Designing a minibinder against a polymer-forming cytoskeletal protein from Spirochaetota

Target sequence: MKEEKMSITNLEQDVLFKGKLKFKDTILSVKGKIEGVVESQNGKVIVENEGSIEGMMKSEVFENHGLFKGDAEIYKDCTLFSGSKIDGKIKVKSIMVEKGAVLNGTCQMEK

Starting binder: LRVFEFKDSDGSTIKAYLFDDDGNDATRLRLESADDDDDDDDVTFNVNIRWDDDGRLLAELTPL

The two are predicted to dock like this:
């Protein structure tokens, strides 16, 4: 099942990563800051509270509790939790926005 | 659950599902493209979604 937990890669709060980070089908948890590209085929990206990604992101699942700025493509499930923000362009099939989240920019909805 | 439809300039439709707790203010908003015909074009729009201090949903969807 796609919801089965795999290994987790953690970028801790004091990390600033600049570059391109690629993975296949595991979980990336971001408590710090990523500037650049995050790309996965069937993986899950979690931006934690206080975490951020700026740039470009592709993943199957995106759970945002923090800040995303830039361009994102999410192939399956995209959720913005309370206190989170997306600012930029997102391409999704559907997106769930919980009370207290902010979505601002351009949304491209796939069928 | 309340469902709203928003149509872009090409006539493509986006459905907005507004979830609430028995008539209370919205707790979640889900957006997805409506697939009422065989059109497979993506729907692109400008979006600003937020909640005000009173907990009311403020959603602006503008077709491109």
């Amino acid at each position: 099942m796609k919801e089965e937990k795999m290994s987790i890669t953690n970028l801790e709060q004091d990390v600033l990563f600049k570059g391109k980070l690629k993975f296949k089908d595991t979980i990336l948890s971001v408590k710090g800051k990523i500037e650049g590209v995050v790309e996965s085929q069937n993986g899950k990206v979690i931006v934690e509270n206080e975490g951020s990604i700026e740039g470009m992101m592709k993943s199957e699942v995106f759970e945002n509790h923090g800040l995303f700025k830039g361009d994102a493509e999410i192939y399956k499930d995209c959720t913005l939790f309370s206190g989170s923000k997306i600012d930029g362009k997102i391409k999704v099939k559907s997106i769930m926005v919980e009370k207290g989240a902010v979505l601002n920019g351009t949304c491209q909805m796939e069928k | 659950l309340r469902v709203f439809e928003f149509k872009d300039s090409d006539g493509s439709t986006i459905k907005a599902y507004l979830f609430d707790d028995d008539g209370n203010d919205a707790t979640r908003l889900r957006l997805e493209s409506a697939d009422d015909d065989d059109d497979d074009d993506d729907v692109t729009f400008n979006v600003n979604i937020r909640w005000d201090d009173d907990g009311r949903l403020l959603a602006e969807l503008t077709p491109l």

All structures here are models, so every effect on binding is a prediction rather than a measurement.

Problem: Round 1 gives the binder phenylalanine in place of Ala26, methionine in place of Asp42 and lysine in place of Asn46. How does it compare with the baseline, the best design so far?

Solution: It ranks about level, so the starting binder stays. Binder loop residue 42 gives up its hydrogen bond to target Gln108 but reaches target Lys91. Lys46 loses a hydrogen bond to target Thr106, suggesting that both bonds are dispensable.

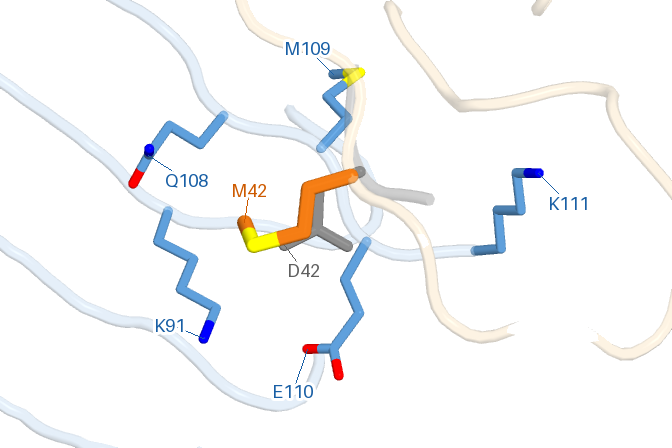
Methionine in place of Asp42 near target Lys91 and Gln108, with old side chains gray, new ones orange and target residues blue. Dashes in these pictures mark polar contacts in a single prediction; some don't hold up in repeat predictions, and the text doesn't count them.

Problem: Round 2 puts glutamate in place of Asp42, threonine in place of Val43 and valine in place of Ile49. What happens?

Solution: The ranking hardly moves, and the baseline stands. Glu42 gains a salt bridge with target Lys91 but sits near negatively charged target Glu110, which may cancel the benefit. Val49 preserves hydrophobic contact with target Leu103.

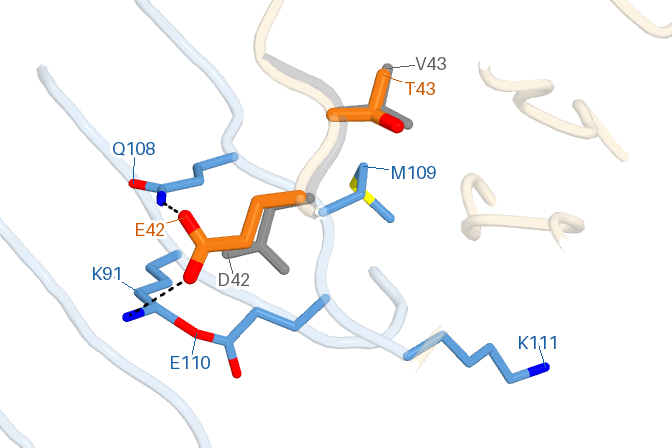
Glutamate in place of Asp42 and threonine in place of Val43, near target Lys91 and Glu110.

Problem: What follows from methionine in place of Leu29, tyrosine in place of Arg30 and tyrosine in place of Phe45?

Solution: The design ranks far lower. Tyr30 adds a hydrogen bond to target Ser94, but Tyr45 loses phenylalanine's packing against target Cys107 and Met109. A hydroxyl may be unwelcome on this nonpolar patch.

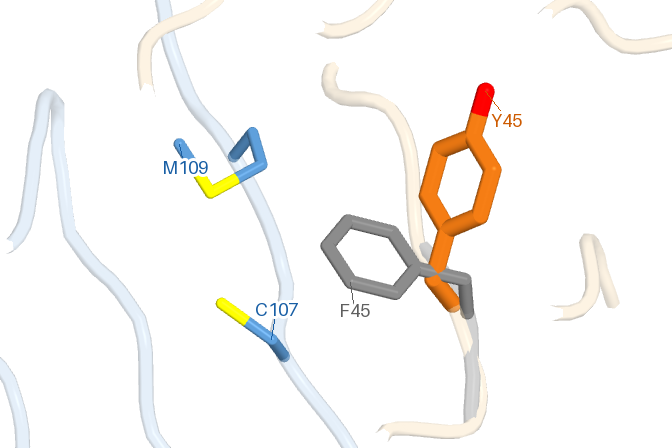
Tyrosine in place of Phe45, beside target Cys107 and Met109.

Problem: Round 4 tries leucine in place of Ala26, lysine in place of Leu31 and isoleucine in place of Val43. Where does it rank?

Solution: Far lower, with no reliable binding arrangement predicted. Leu31, on the binder's third strand, normally rests against target Ile95 and Met109, so a charge among those hydrophobic groups is a plausible cause.

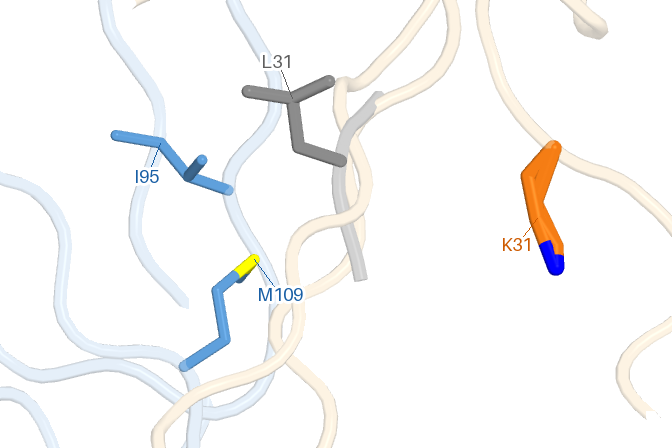
Lysine in place of Leu31, overlaid on the baseline's pose near target Ile95 and Met109.

Problem: Consider serine in place of Asp39, isoleucine in place of Phe45, asparagine in place of Val47 and lysine in place of Arg50. What results?

Solution: This variant ranks far lower and cannot be placed with confidence. On the binder's fourth strand, Phe45 covers target Cys107 and Met109, and Val47 meets target Leu103. Shrinking one and making the other polar probably undermines that hydrophobic face.

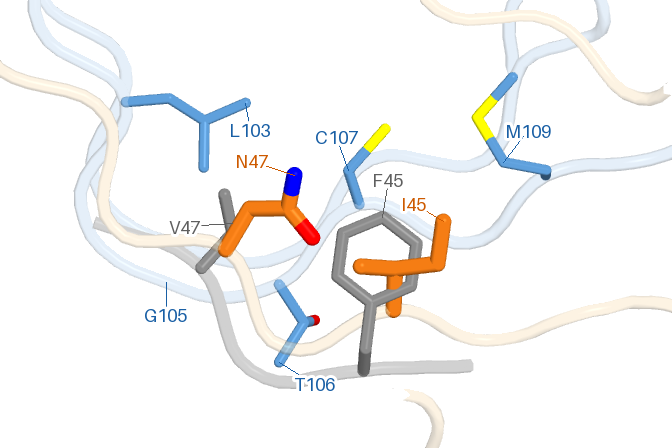
Isoleucine in place of Phe45 and asparagine in place of Val47, with target Leu103, Cys107 and Met109.

Problem: How does the binder fare with histidine in place of Leu29, phenylalanine in place of Leu31, serine in place of Asp40 and glutamate in place of Ile49?

Solution: It ranks far lower, its position on the target uncertain. Glutamate would bring charge to Ile49's contact with target Leu103, and the rings might crowd the strand paired with target Ile95 and Val97.

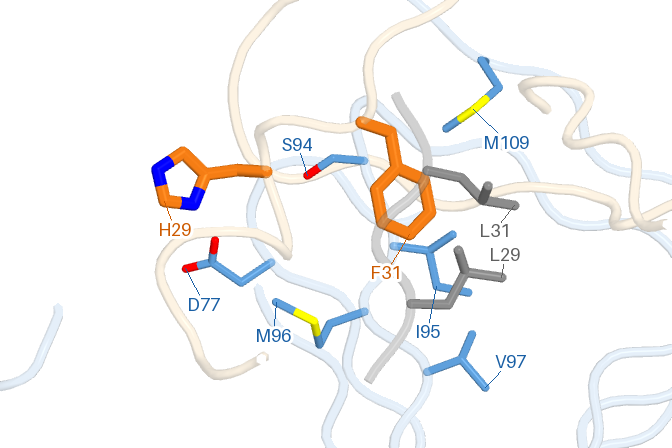
Phenylalanine in place of Leu31 and histidine in place of Leu29, overlaid on the baseline's pose near target Ile95 and Val97.

Problem: Round 7 has proline in place of Ser33, serine in place of Asp39, proline in place of Val43 and isoleucine in place of Val47. What is the effect?

Solution: It ranks higher and becomes the baseline. Both prolines nestle against target Met109 and Lys111. Binder residues 39, 41 and 42 now hydrogen-bond to that lysine, and binder Asp37 forms a salt bridge with it. Ile47 keeps valine's contacts. A stiffer loop around the target's end may help, though no mutation is tested alone.

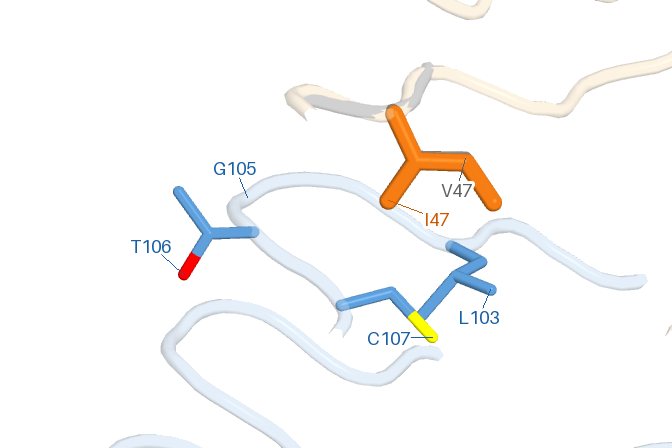
Isoleucine in place of Val47, beside target Leu103 and Thr106.

Problem: What comes of asparagine in place of Asp10, proline in place of Ala26 and glutamate in place of Asp41?

Solution: The design ranks higher, and all three carry forward. The contacts do not explain why: Asn10 and Pro26 make no lasting contact, and Glu41 keeps the backbone hydrogen bond to target Lys111.

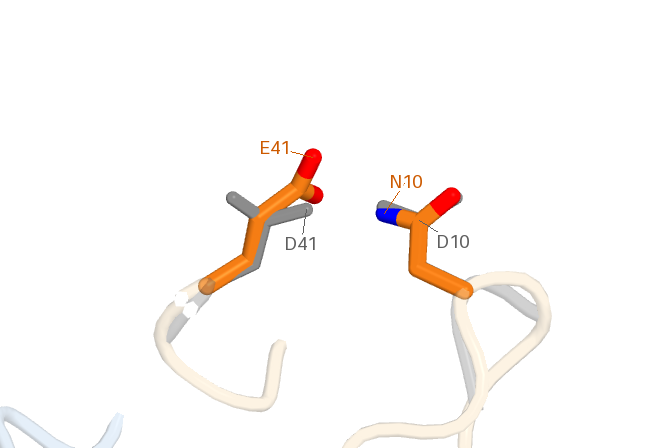
Glutamate in place of Asp41 and asparagine in place of Asp10, with no target residue near enough to draw.

Problem: Round 9 uses phenylalanine in place of Ile14, asparagine in place of Arg30 and leucine in place of Ile49. How does it do?

Solution: It ranks far lower. Phe14, on the binder's second strand, only grazes target Met109, and Leu49 loses isoleucine's packing against target Val97 and Leu103. Shape appears to matter as well as hydrophobicity.

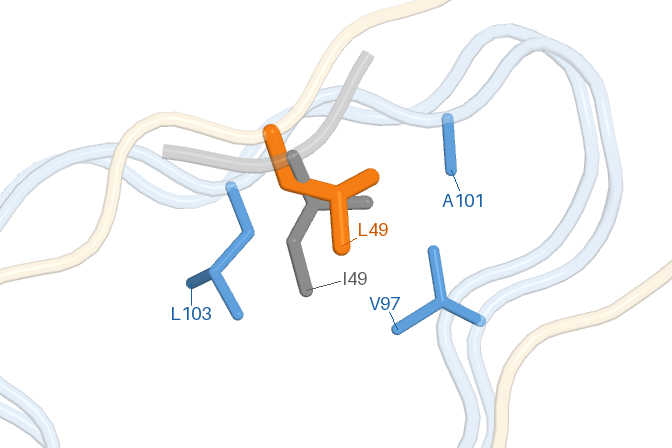
Leucine in place of Ile49, near target Val97 and Leu103.

Problem: What about phenylalanine in place of Leu29, isoleucine in place of Arg50 and tyrosine in place of Trp51?

Solution: The result ranks far lower. Tyr51 hydrogen-bonds to the target backbone at Glu98 and Gly100 but loses tryptophan's contact with target Val97, which Phe29 now touches. The ring swaps may fit this turn poorly, and binder Asn48 also loses its bond to target Asn104.

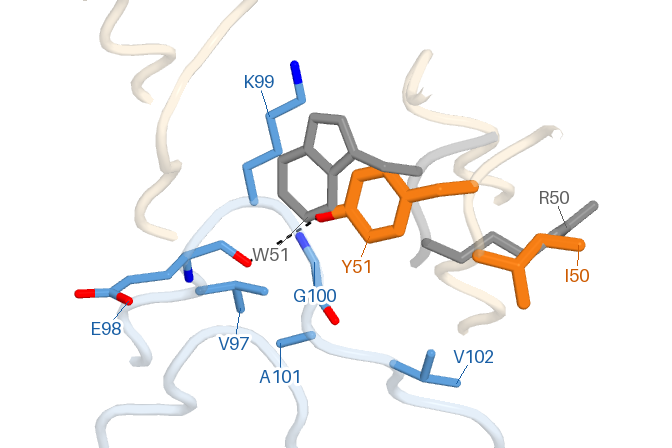
Tyrosine in place of Trp51 and isoleucine in place of Arg50, along target Val97 to Val102.

Problem: Round 11 places alanine in place of Arg28, threonine in place of Asp42, serine in place of Thr44 and glutamine in place of Ile49. Where does it land?

Solution: It ranks lower. Ala28 and Ser44 barely reach the target, and Thr42 loses its bond to target Lys111. Gln49 trades contact with target Val97 for hydrogen bonds to the target backbone, probably a poor exchange in a hydrophobic spot.

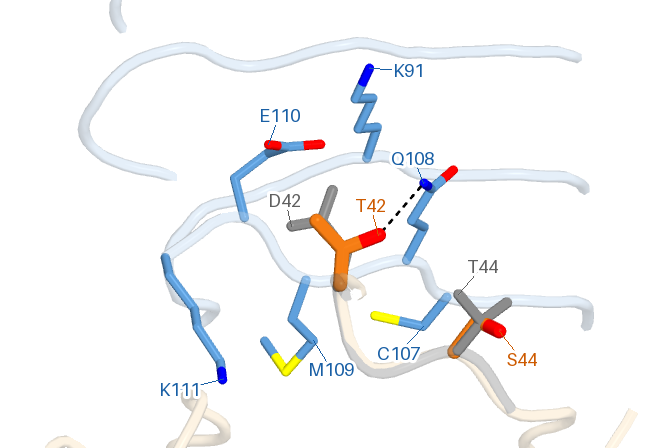
Threonine in place of Asp42 and serine in place of Thr44, near target Gln108 and Lys111.

Problem: What happens with isoleucine in place of Leu31, valine in place of Asn46 and isoleucine in place of Leu64?

Solution: The binder ranks lower, although the mutated positions keep their contacts. Elsewhere, binder Phe19 leaves target Met96 and binder Asn48 loses target Asn104, hinting at a subtle shift in fit.

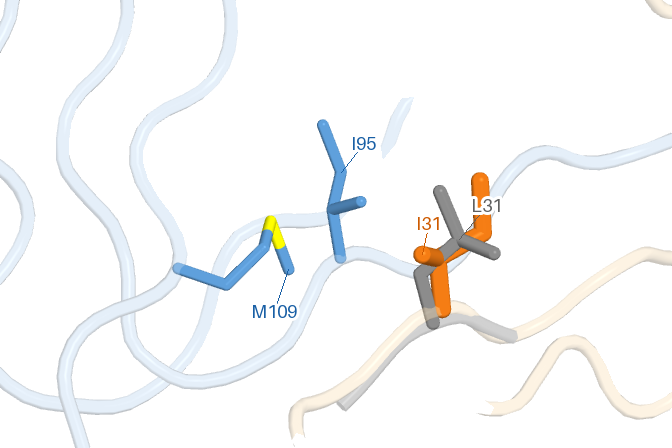
Isoleucine in place of Leu31, beside target Ile95 and Met109.

Problem: Round 13 combines serine in place of Thr27, alanine in place of Pro43, threonine in place of Ile47 and glutamate in place of Ile49. What follows?

Solution: It ranks far lower, and no dependable complex emerges. Both isoleucines lie against target Leu103, so polar replacements likely forfeit that packing, echoing rounds 5 and 6.

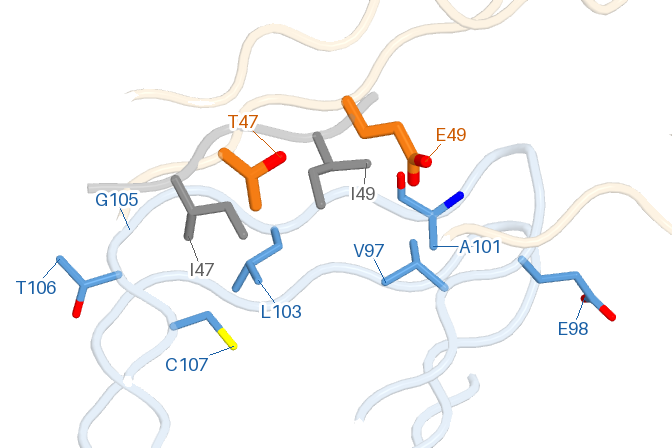
Threonine in place of Ile47 and glutamate in place of Ile49, near target Val97 and Leu103.

Problem: How do methionine in place of Arg30, valine in place of Pro43 and serine in place of Asn48 affect the ranking?

Solution: It is essentially unchanged, and the baseline stays. Met30 still touches target Met96, and Ser48 still hydrogen-bonds to target Asn104. Val43 loses proline's packing, so that proline alone seems unlikely to explain round 7.

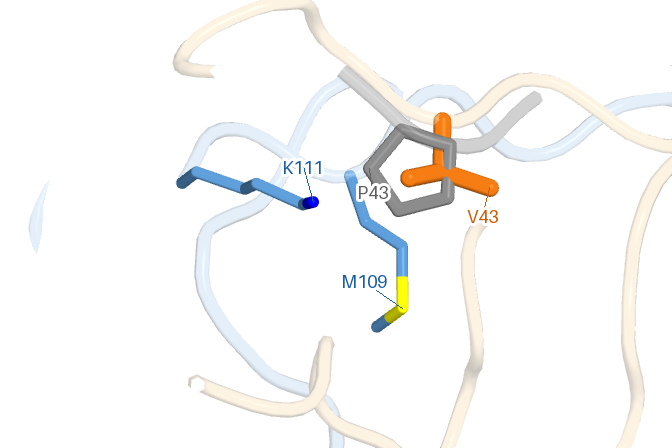
Valine in place of Pro43, near target Met109 and Lys111.

Problem: Round 15 brings isoleucine in place of Arg28 and tyrosine in place of each of Asp40, Thr44 and Ile47. What is the outcome?

Solution: The design ranks far lower. Tyr44 and Tyr47 reach further, hydrogen-bonding to target Lys89 and Gly88 respectively, but binder Phe19 and Arg30 come away from target Met96. The added bulk may distort the fit.

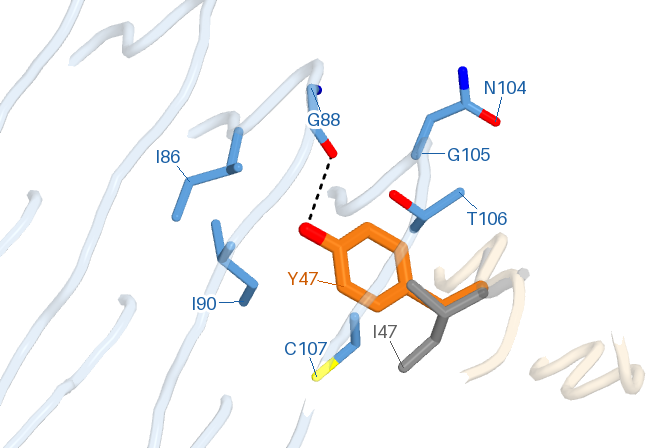
Tyrosine in place of Ile47, near target Gly88, Ile90 and Cys107.

Problem: What results from valine in place of Ile14, glycine in place of Arg28 and threonine in place of Asn46?

Solution: This design ranks higher and takes over as baseline. Val14 retains target Met109, while Gly28 gives up arginine's packing on target Met96 and Glu98. Binder Trp51 gains contact with target Gly100 and a bond to target Ala101, but lower-ranking variants do too, so the cause is unclear.

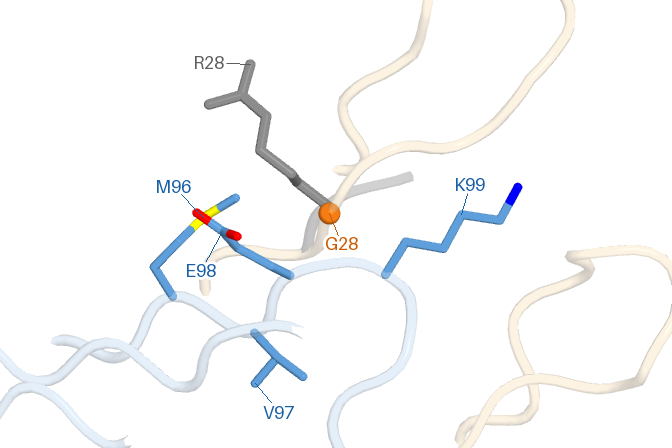
Glycine in place of Arg28, opposite target Met96 and Glu98.

Problem: Round 17 tests valine in place of Pro43, asparagine in place of Thr44, serine in place of Thr46 and tyrosine in place of Ile49. How does it compare?

Solution: It ranks far lower. Tyr49 adds hydrogen bonds to the target backbone at Val97 and Glu98, yet binder Trp51 loses its packing on Glu98, and binder Glu41 and Asp42 lose their bonds to target Lys111. The ring may be too large here.

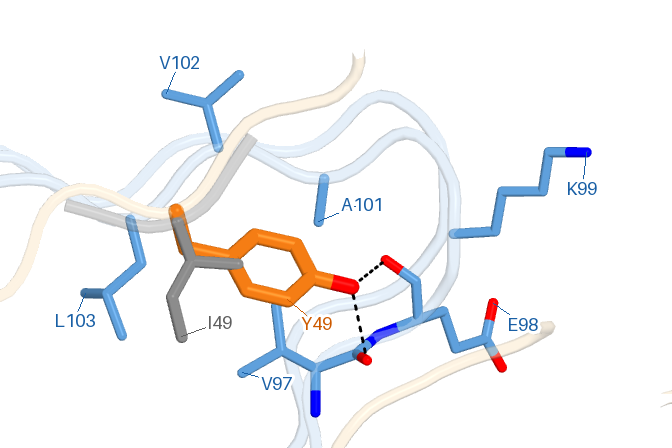
Tyrosine in place of Ile49, near target Val97, Glu98 and Leu103.

The best design, from round 16, carries the mutations of rounds 7, 8 and 16. It ranks far higher than the start, with a confidently predicted interface.

Final binder: LRVFEFKDSNGSTVKAYLFDDDGNDPTGLRLEPADDDDSDEDPTFTINIRWDDDGRLLAELTPL

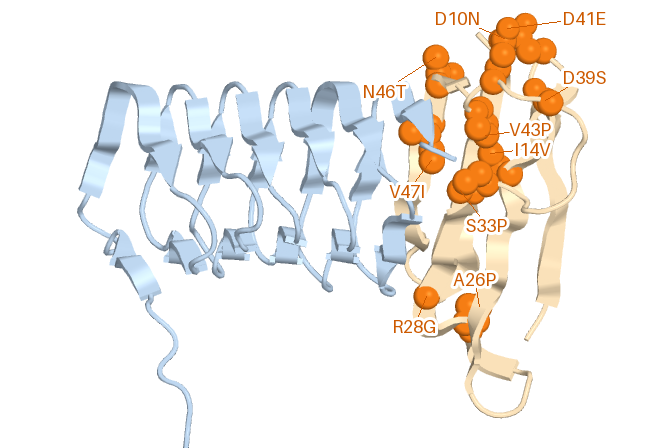
The final complex, target pale blue and binder pale orange, with side chains that differ from the start as orange spheres.

The predictions favor a binder whose strands pair, backbone to backbone, with the target from Ile95 to Lys99 and from Leu103 to Met109. Between them they favor hydrophobic binder side chains: Leu29 opposite target Val97, Leu31 against Ile95 and Met109, Phe45 against Cys107 and Met109, and isoleucine or valine at 47 and 49 against Leu103. Binder Trp51 covers the target's turn, and a polar, acidic binder loop surrounds target Lys111. Binder positions 30, 42, 43, 46 and 48 tolerate some variety.

Although mutations always come in groups, the pattern argues against charged or polar groups at 31, 45, 47 and 49, and against bulky rings at 29, 31, 47 and 49, even when they add hydrogen bonds.